Mutations in an antibody Fv against a Psychromonas DUF1059 domain-containing protein

A methionine in a helix of the target, a DUF1059 domain-containing protein from Psychromonas, lies among several hydrophobic side chains of the starting antibody Fv. A second methionine sits next to it, and glutamines and basic residues border the site. All structures and binding changes described here are computed, and none is measured in the laboratory.

Target sequence: MKTMTCRQLGGACEQSFQGETLEEIIEQNKLHIVEMMMQQDEQHIEAARKVKVLMEDSEAKRAWFANKQQLFDELPED

Starting Fv: VH: QVQLVQSGAEVKKPGSSVKVSCKASGYTDDFYIINWVRQAPGQGLEWMGRVFPKYGGTDYAEKFKKRVTITADKSTSTAYMELSSLRSEDTAVYYCARQELGNRYFGYWGQGTLVTVSS VL: EIVLTQSPDFQSVTPKEKVTITCSANSAVKNIYWYQQKPDQSPKLWVHGTSNLASGVPSRFSGSGSGTDFTLTINSLEAEDAATYYCHHSDKHPDTFGGGTKVEIK

Structure prediction before any mutation:
Amino acid sequence: MKTMTCRQLGGACEQSFQGETLEEIIEQNKLHIVEMMMQQDEQHIEAARKVKVLMEDSEAKRAWFANKQQLFDELPED
Amino acid sequence: QVQLVQSGAEVKKPGSSVKVSCKASGYTDDFYIINWVRQAPGQGLEWMGRVFPKYGGTDYAEKFKKRVTITADKSTSTAYMELSSLRSEDTAVYYCARQELGNRYFGYWGQGTLVTVSS
Amino acid sequence: EIVLTQSPDFQSVTPKEKVTITCSANSAVKNIYWYQQKPDQSPKLWVHGTSNLASGVPSRFSGSGSGTDFTLTINSLEAEDAATYYCHHSDKHPDTFGGGTKVEIK
């Protein structure tokens, strides 16, 4: 079990998520970001737009996921 | 140049369901929300709920939460509102309205769909 | 839930005269949005962010206010301005609308 924050995953706040895999943590953060955007939180909307632009480039997308996987792998167990 | 085109008028019996569609067109990004608002004859506007089509997130007014389902098909740019267990007081014009994410107002409205519930 | 109370419900006004429509909230809101609706038509965004006119809205319209008290003003009524006007807030769940103000030409 490891812990990562919304900001570490390209978001805008310190909300934390726990998971056995990066994929579990990303899924929790995705739901959080959607909820924040539905509430019209400007910082999360801005962060989501930046991630959206990055994800439109397949090379940048691969690099993003590789970076987050490395970050997860290097984190201590909870 | 954003347009919202809704499905046609419907006549329904009490206890049945209605599903109204709202197709979006125009040159905009996908960061938008579709709201559903109804207006009974001679009455004001009543917000029912919204959907974020890109991700499927929804938000419902408590009054309608048990009877309304709002969905979207992003491949066809179409949002849907289904209202079940219809009663005569559900007779109204049902509007979809587009809200750009980051804005709190409804910038574009569909033409409206009259739903008449009668025995 | 935030309740928006519009006043008056109805006014009949001589052409070229000033029209004032109020929208009062039972608790403070940051902004009010105004919509114009003509008979058998959809609402149209008219004013956003309390005071910003939507595209194509004539300059004879203005919006103002803060806290709980907001106004929409037509400084010289034209025939095409006859419509029902609704205020709206989106500060807290749920979104609500005022009851509407119907404006007619006398």

Antibody residues are marked HC (heavy chain) or LC (light chain) and numbered sequentially along each chain; unmarked residues belong to the target. Each candidate is compared with the parent sequence, the best design up to that point.

(1) HC D29Q and HC D30G remove the CDR-H1 aspartates that form salt bridges with R49 and K52, respectively. The candidate is far less likely to bind, by the model, and has no reliable placement on the target. Negative charge facing this basic patch probably matters, although the two mutations cannot be separated.

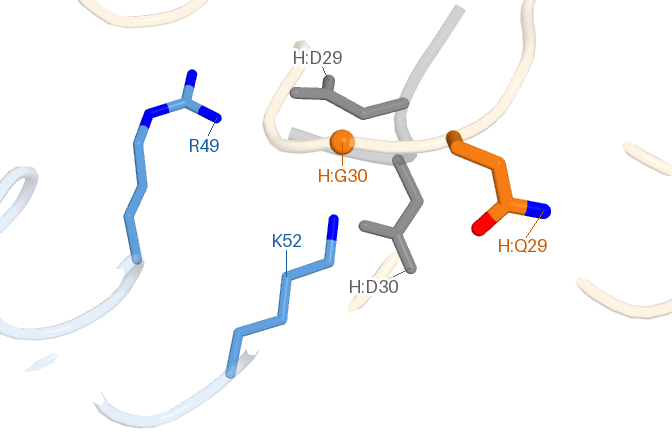
HC D29Q and HC D30G near R49 and K52, with old side chains in gray, new ones in orange and target residues in blue. Only one of the repeated predictions is pictured each time, with dashes for its possible hydrogen bonds; some don't hold up in repeat predictions, and the text doesn't count them.

(2) HC F52L shrinks a CDR-H2 residue lying against M37 and M38. HC L101F enlarges a CDR-H3 residue that contacts M37 and I45 and hydrogen-bonds to R49 through its backbone. Together they are predicted to diminish binding sharply, and no dependable complex emerges. Both positions stay hydrophobic, which suggests that shape matters at one or both.

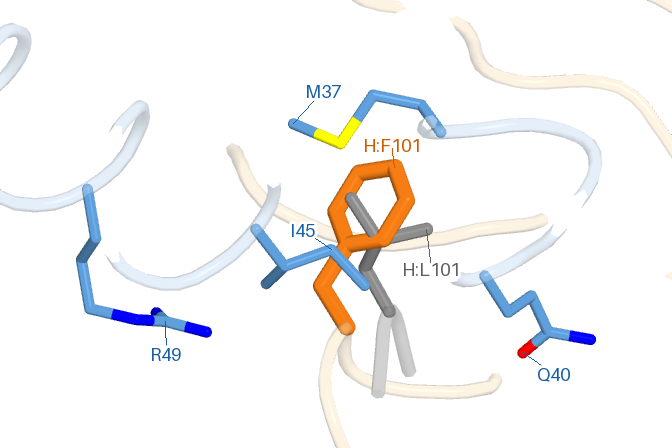
HC L101F with M37, Q40, I45 and R49.

(3) HC Y55R replaces a CDR-H2 tyrosine resting on V34 and M37. This candidate is predicted to bind much more weakly, with an uncertain orientation. Arginine likely covers these nonpolar side chains poorly, and it brings positive charge toward K30.

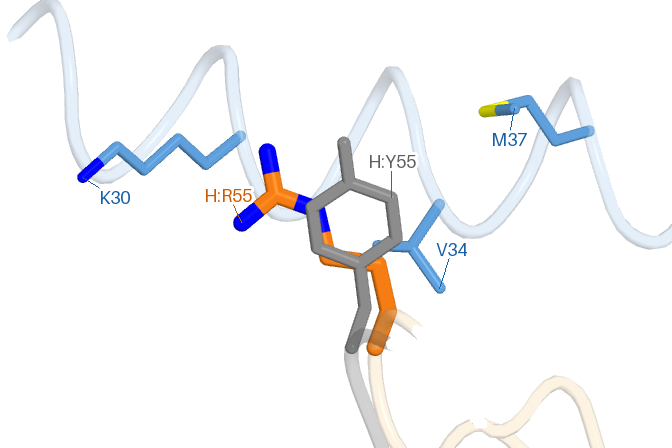
HC Y55R with K30, V34 and M37.

(4) HC R50F puts an aromatic ring in place of a CDR-H2 arginine that lies against M38. By the model, binding becomes less likely. The ring still meets M38, and new hydrogen bonds join the HC F31 backbone to R49 and HC Q99 to Q40. However, HC L101 leaves M37, while HC G102 and HC R104 lose contacts with Q40. The arginine may help hold CDR-H3 in position.

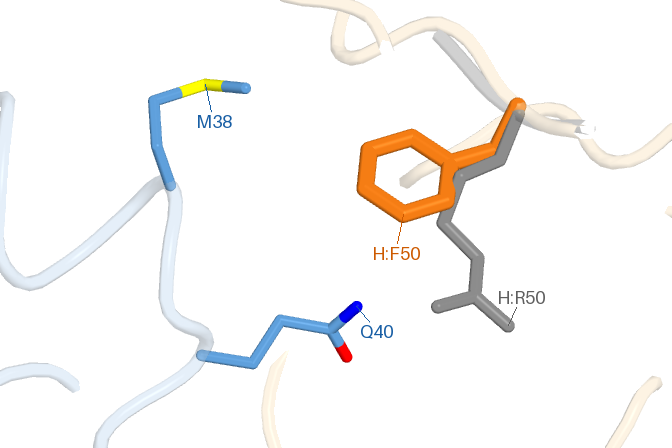
HC R50F with M38 and Q40.

(5) HC G102D adds an acidic side chain to a CDR-H3 glycine whose backbone hydrogen-bonds to Q40. A large drop in binding is predicted, and the model cannot place the Fv with confidence. The loop may need glycine's small size or its backbone flexibility.

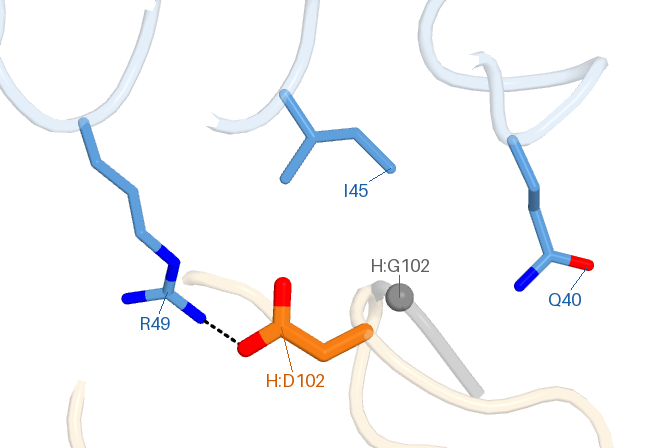
HC G102D with Q40, I45 and R49.

(6) HC I33L alters a CDR-H1 residue that grazes Q40, and LC K30E reverses a CDR-L1 charge with no stable target contact. The pair is predicted to boost binding, and the candidate becomes the parent sequence. HC L33 lightly touches M38 and Q40, LC E30 makes no lasting contact, and the HC L101 hydrogen bond to R49 disappears. These contacts do not explain the gain.

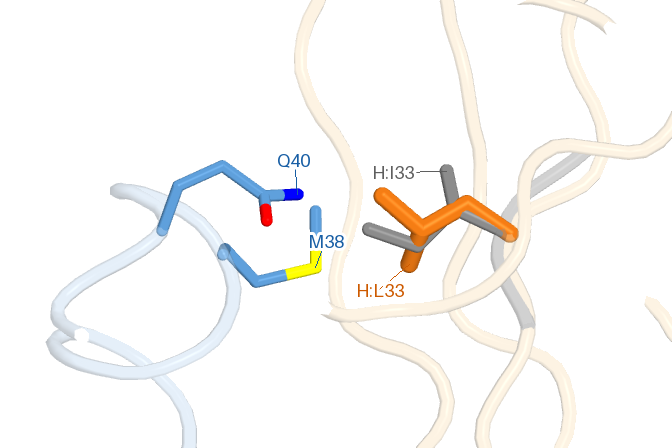
HC I33L with M38 and Q40.

(7) In CDR-H3, HC Q99K replaces a glutamine that brushes Q40, and HC L101I reshapes the leucine on M37 and I45. The Fv is predicted to bind far more weakly. HC K99 forms a salt bridge with E42, but HC I101 lies against R49 instead, and a salt bridge between HC D29 and K52 is lost. The new charge pair seems a poor exchange for the hydrophobic packing.

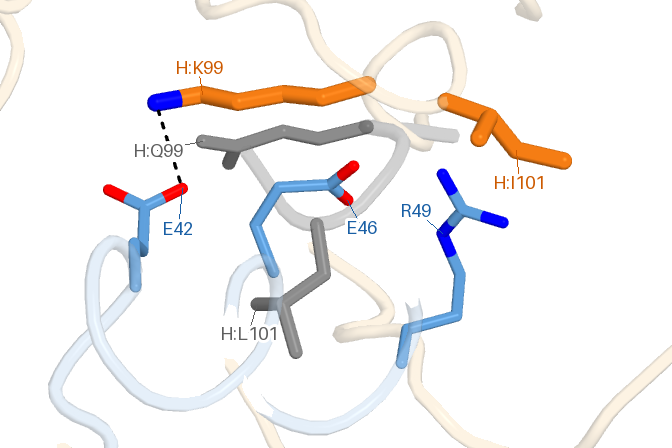
HC L101I and HC Q99K with E42, E46 and R49.

(8) HC G102V places a branched, nonpolar side chain on the glycine bonded to Q40. Binding is much less likely, by the model, and no convincing arrangement is found. Since valine and aspartate fare alike, limited space or backbone geometry is a likelier cause than charge.

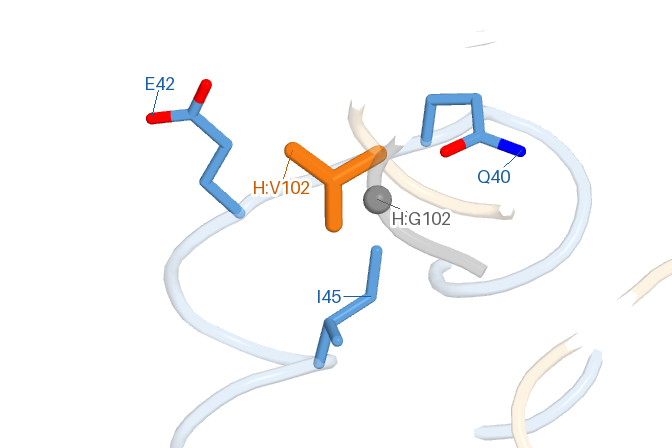
HC G102V with Q40, E42 and I45.

(9) HC K54L changes a CDR-H2 lysine that has no persistent contact with the target. The candidate is predicted to bind more tightly and is carried forward. HC L54 and HC D30 now pack against K52, and HC L33 against M38, although HC D29 loses its salt bridge with K52. Leucine plausibly removes repulsion between the lysines and offers a nonpolar surface to the hydrocarbon stem of K52.

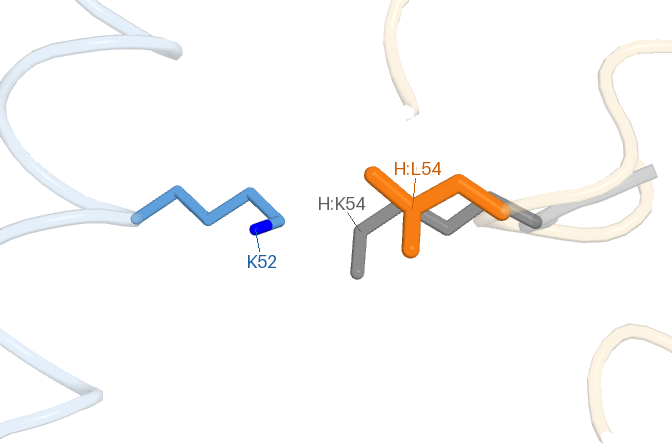
HC K54L beside K52.

(10) HC F52N and HC Y55D make polar residues of the phenylalanine on M37 and M38 and the tyrosine on V34 and M37. Predicted binding diminishes. The Fv adopts a different pose, in which HC N52 only skims V34, E35 and M38, and HC D55 sits near the like-charged E35. Lost aromatic packing and charge repulsion may both contribute.

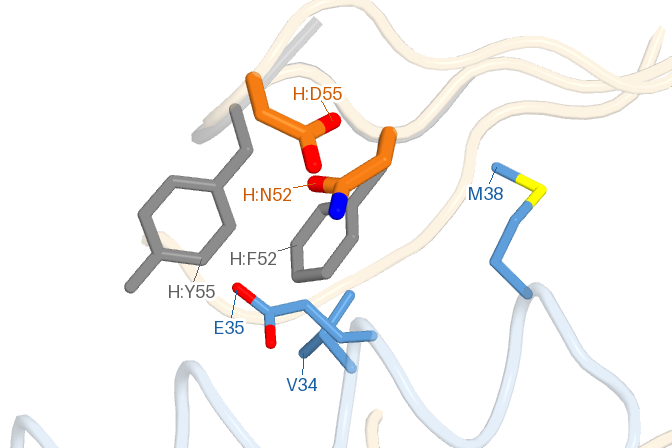
HC F52N and HC Y55D with V34, E35 and M38.

(11) HC F52N, again removing the ring on M37 and M38, is paired with HC G57R, at a CDR-H2 glycine in faint contact with V34 and M38. The model rates this candidate far less likely to bind and leaves its position unresolved. Asparagine probably covers the methionines poorly, and arginine may crowd the helix.

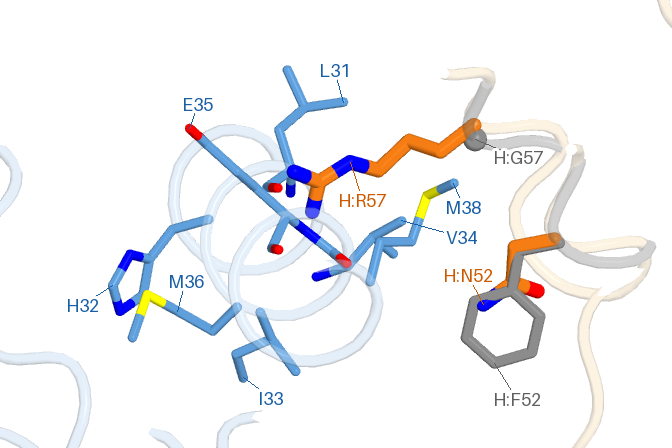
HC F52N and HC G57R beside the target stretch from L31 to M38.

(12) HC F31L trims the CDR-H1 phenylalanine spanning M37, A48, R49 and K52, while HC G102N replaces the glycine bonded to Q40. The mutations are predicted to diminish binding greatly. HC L31 keeps only R49 and K52, and HC N102 hydrogen-bonds to R49 instead. HC L54 leaves K52, and HC R104 loses its hydrogen bond to the Q39 backbone. Leucine may lack the reach for M37 and A48, but the glycine mutation could also account for the drop.

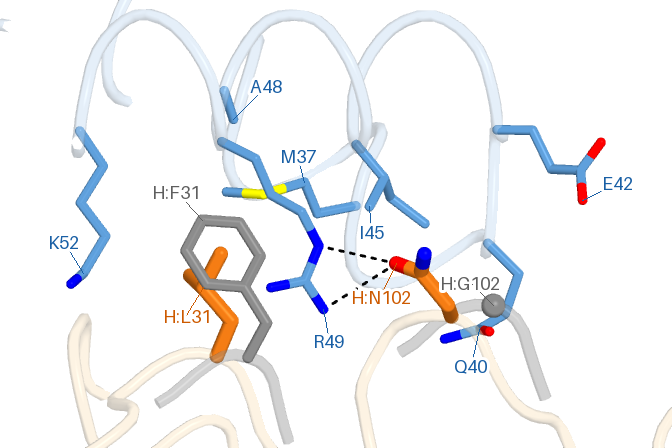
HC F31L and HC G102N with M37, Q40, I45, A48, R49 and K52.

(13) HC F31Y adds a hydroxyl to the same phenylalanine, and HC L101F enlarges the leucine on M37 and I45. Much weaker binding is predicted, with no trustworthy pose. Both residues adjoin M37, where extra bulk may not fit. HC L101F also appears in candidate 2, but it is never tested alone.

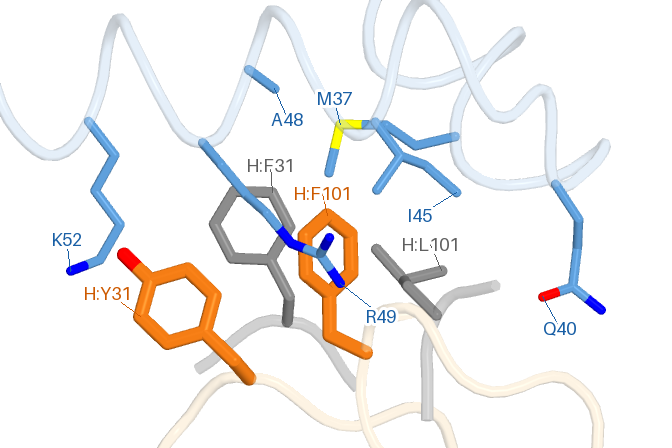
HC L101F and HC F31Y with M37, Q40, I45, A48, R49 and K52.

(14) HC Y55W enlarges the ring on V34 and M37, and HC G102R puts a long side chain on the glycine bonded to Q40. By the model, the candidate is far less likely to bind. HC W55 extends to K30 and A48, and HC R102 keeps the backbone hydrogen bond, while HC L33 leaves M38. The contacts offer little explanation, though the earlier glycine mutations make HC G102R the likelier cause.

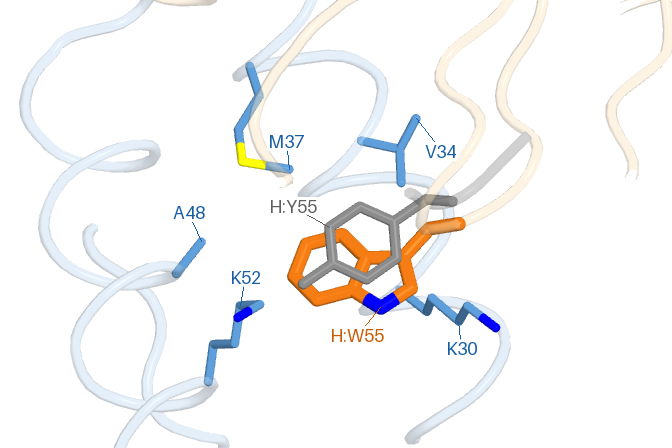
HC Y55W with K30, V34, M37, A48 and K52.

(15) HC L33Y replaces the leucine on M38, and HC F52P the phenylalanine on M37 and M38. The pair is predicted to diminish binding severely. Both new residues meet M38 in an altered pose, but HC P52 misses M37. Proline may distort CDR-H2 as well as removing its ring.

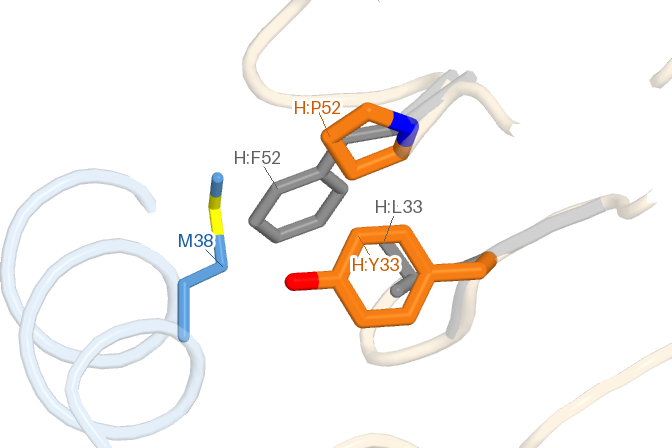
HC F52P and HC L33Y around M38.

(16) HC L33I restores the original isoleucine in place of the leucine on M38, and HC L54Y enlarges the leucine on K52. This Fv is predicted to bind much more weakly. HC Y54 still meets K52, but HC I33 only grazes Q40. Packing is also lost between HC D30 and K52, HC F31 and M37, and HC F52 and M38. Either mutation could be unsettling the fit around the methionines.

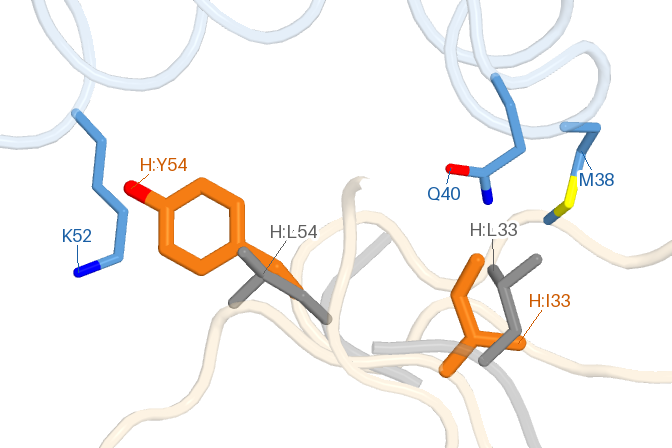
HC L33I and HC L54Y with M38, Q40 and K52.

(17) HC G57A adds a methyl group to the glycine that skims V34 and M38, and LC P94T replaces a CDR-L3 proline with no regular target contact. The model finds the candidate more likely to bind, and both mutations are kept. HC A57 packs against M38 as HC L33 withdraws, and HC Y55 reaches K30. LC T94 makes no steady contact, but LC K92 now lies against Q39 and LC H93 hydrogen-bonds to it. The methyl may fill a small gap and threonine may let CDR-L3 adjust, though neither effect is isolated.

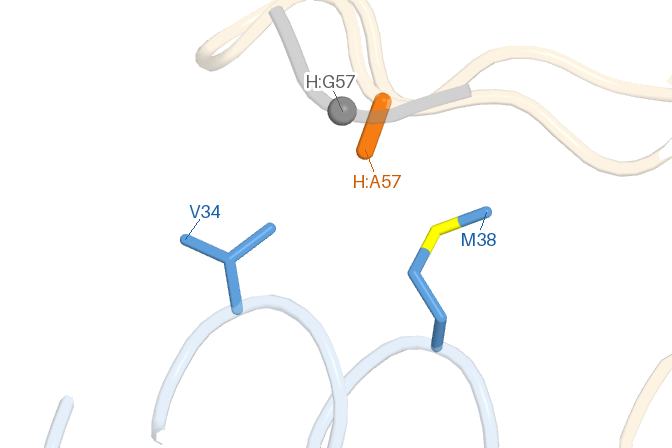
HC G57A with V34 and M38.

Candidate 17 is the best design overall. It carries HC I33L, HC K54L, HC G57A, LC K30E and LC P94T, has a confidently modelled interface, and is predicted to bind far more tightly than the starting Fv.

Final Fv: VH: QVQLVQSGAEVKKPGSSVKVSCKASGYTDDFYLINWVRQAPGQGLEWMGRVFPLYGATDYAEKFKKRVTITADKSTSTAYMELSSLRSEDTAVYYCARQELGNRYFGYWGQGTLVTVSS VL: EIVLTQSPDFQSVTPKEKVTITCSANSAVENIYWYQQKPDQSPKLWVHGTSNLASGVPSRFSGSGSGTDFTLTINSLEAEDAATYYCHHSDKHTDTFGGGTKVEIK

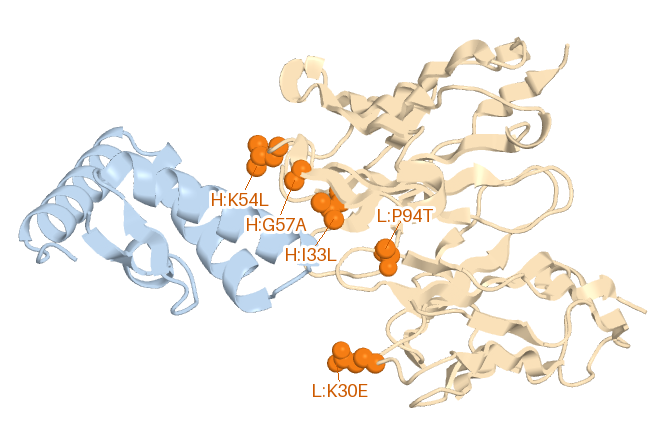
The final complex, with the target in pale blue, the Fv in pale orange and side chains that differ from the start as orange spheres.

Against this target, the predictions favor closely fitted hydrophobic cover of V34, M37, M38 and I45: phenylalanine at HC 31 and HC 52, tyrosine at HC 55 and leucine at HC 101. M38 is also flanked by HC R50 and a small alanine at HC 57. Near R49 and K52, they favor aspartates at HC 29 and HC 30, and leucine over lysine at HC 54. Q39 and Q40 take hydrogen bonds from the HC G102 backbone, HC R104 and LC H93.

The predictions argue against replacing HC G102, putting charged or small polar residues in place of the aromatic rings, or trading packing on M37 for a peripheral salt bridge. Many of these preferences rest on paired mutations; the most direct evidence concerns HC 50, HC 54, HC 55 and HC 102.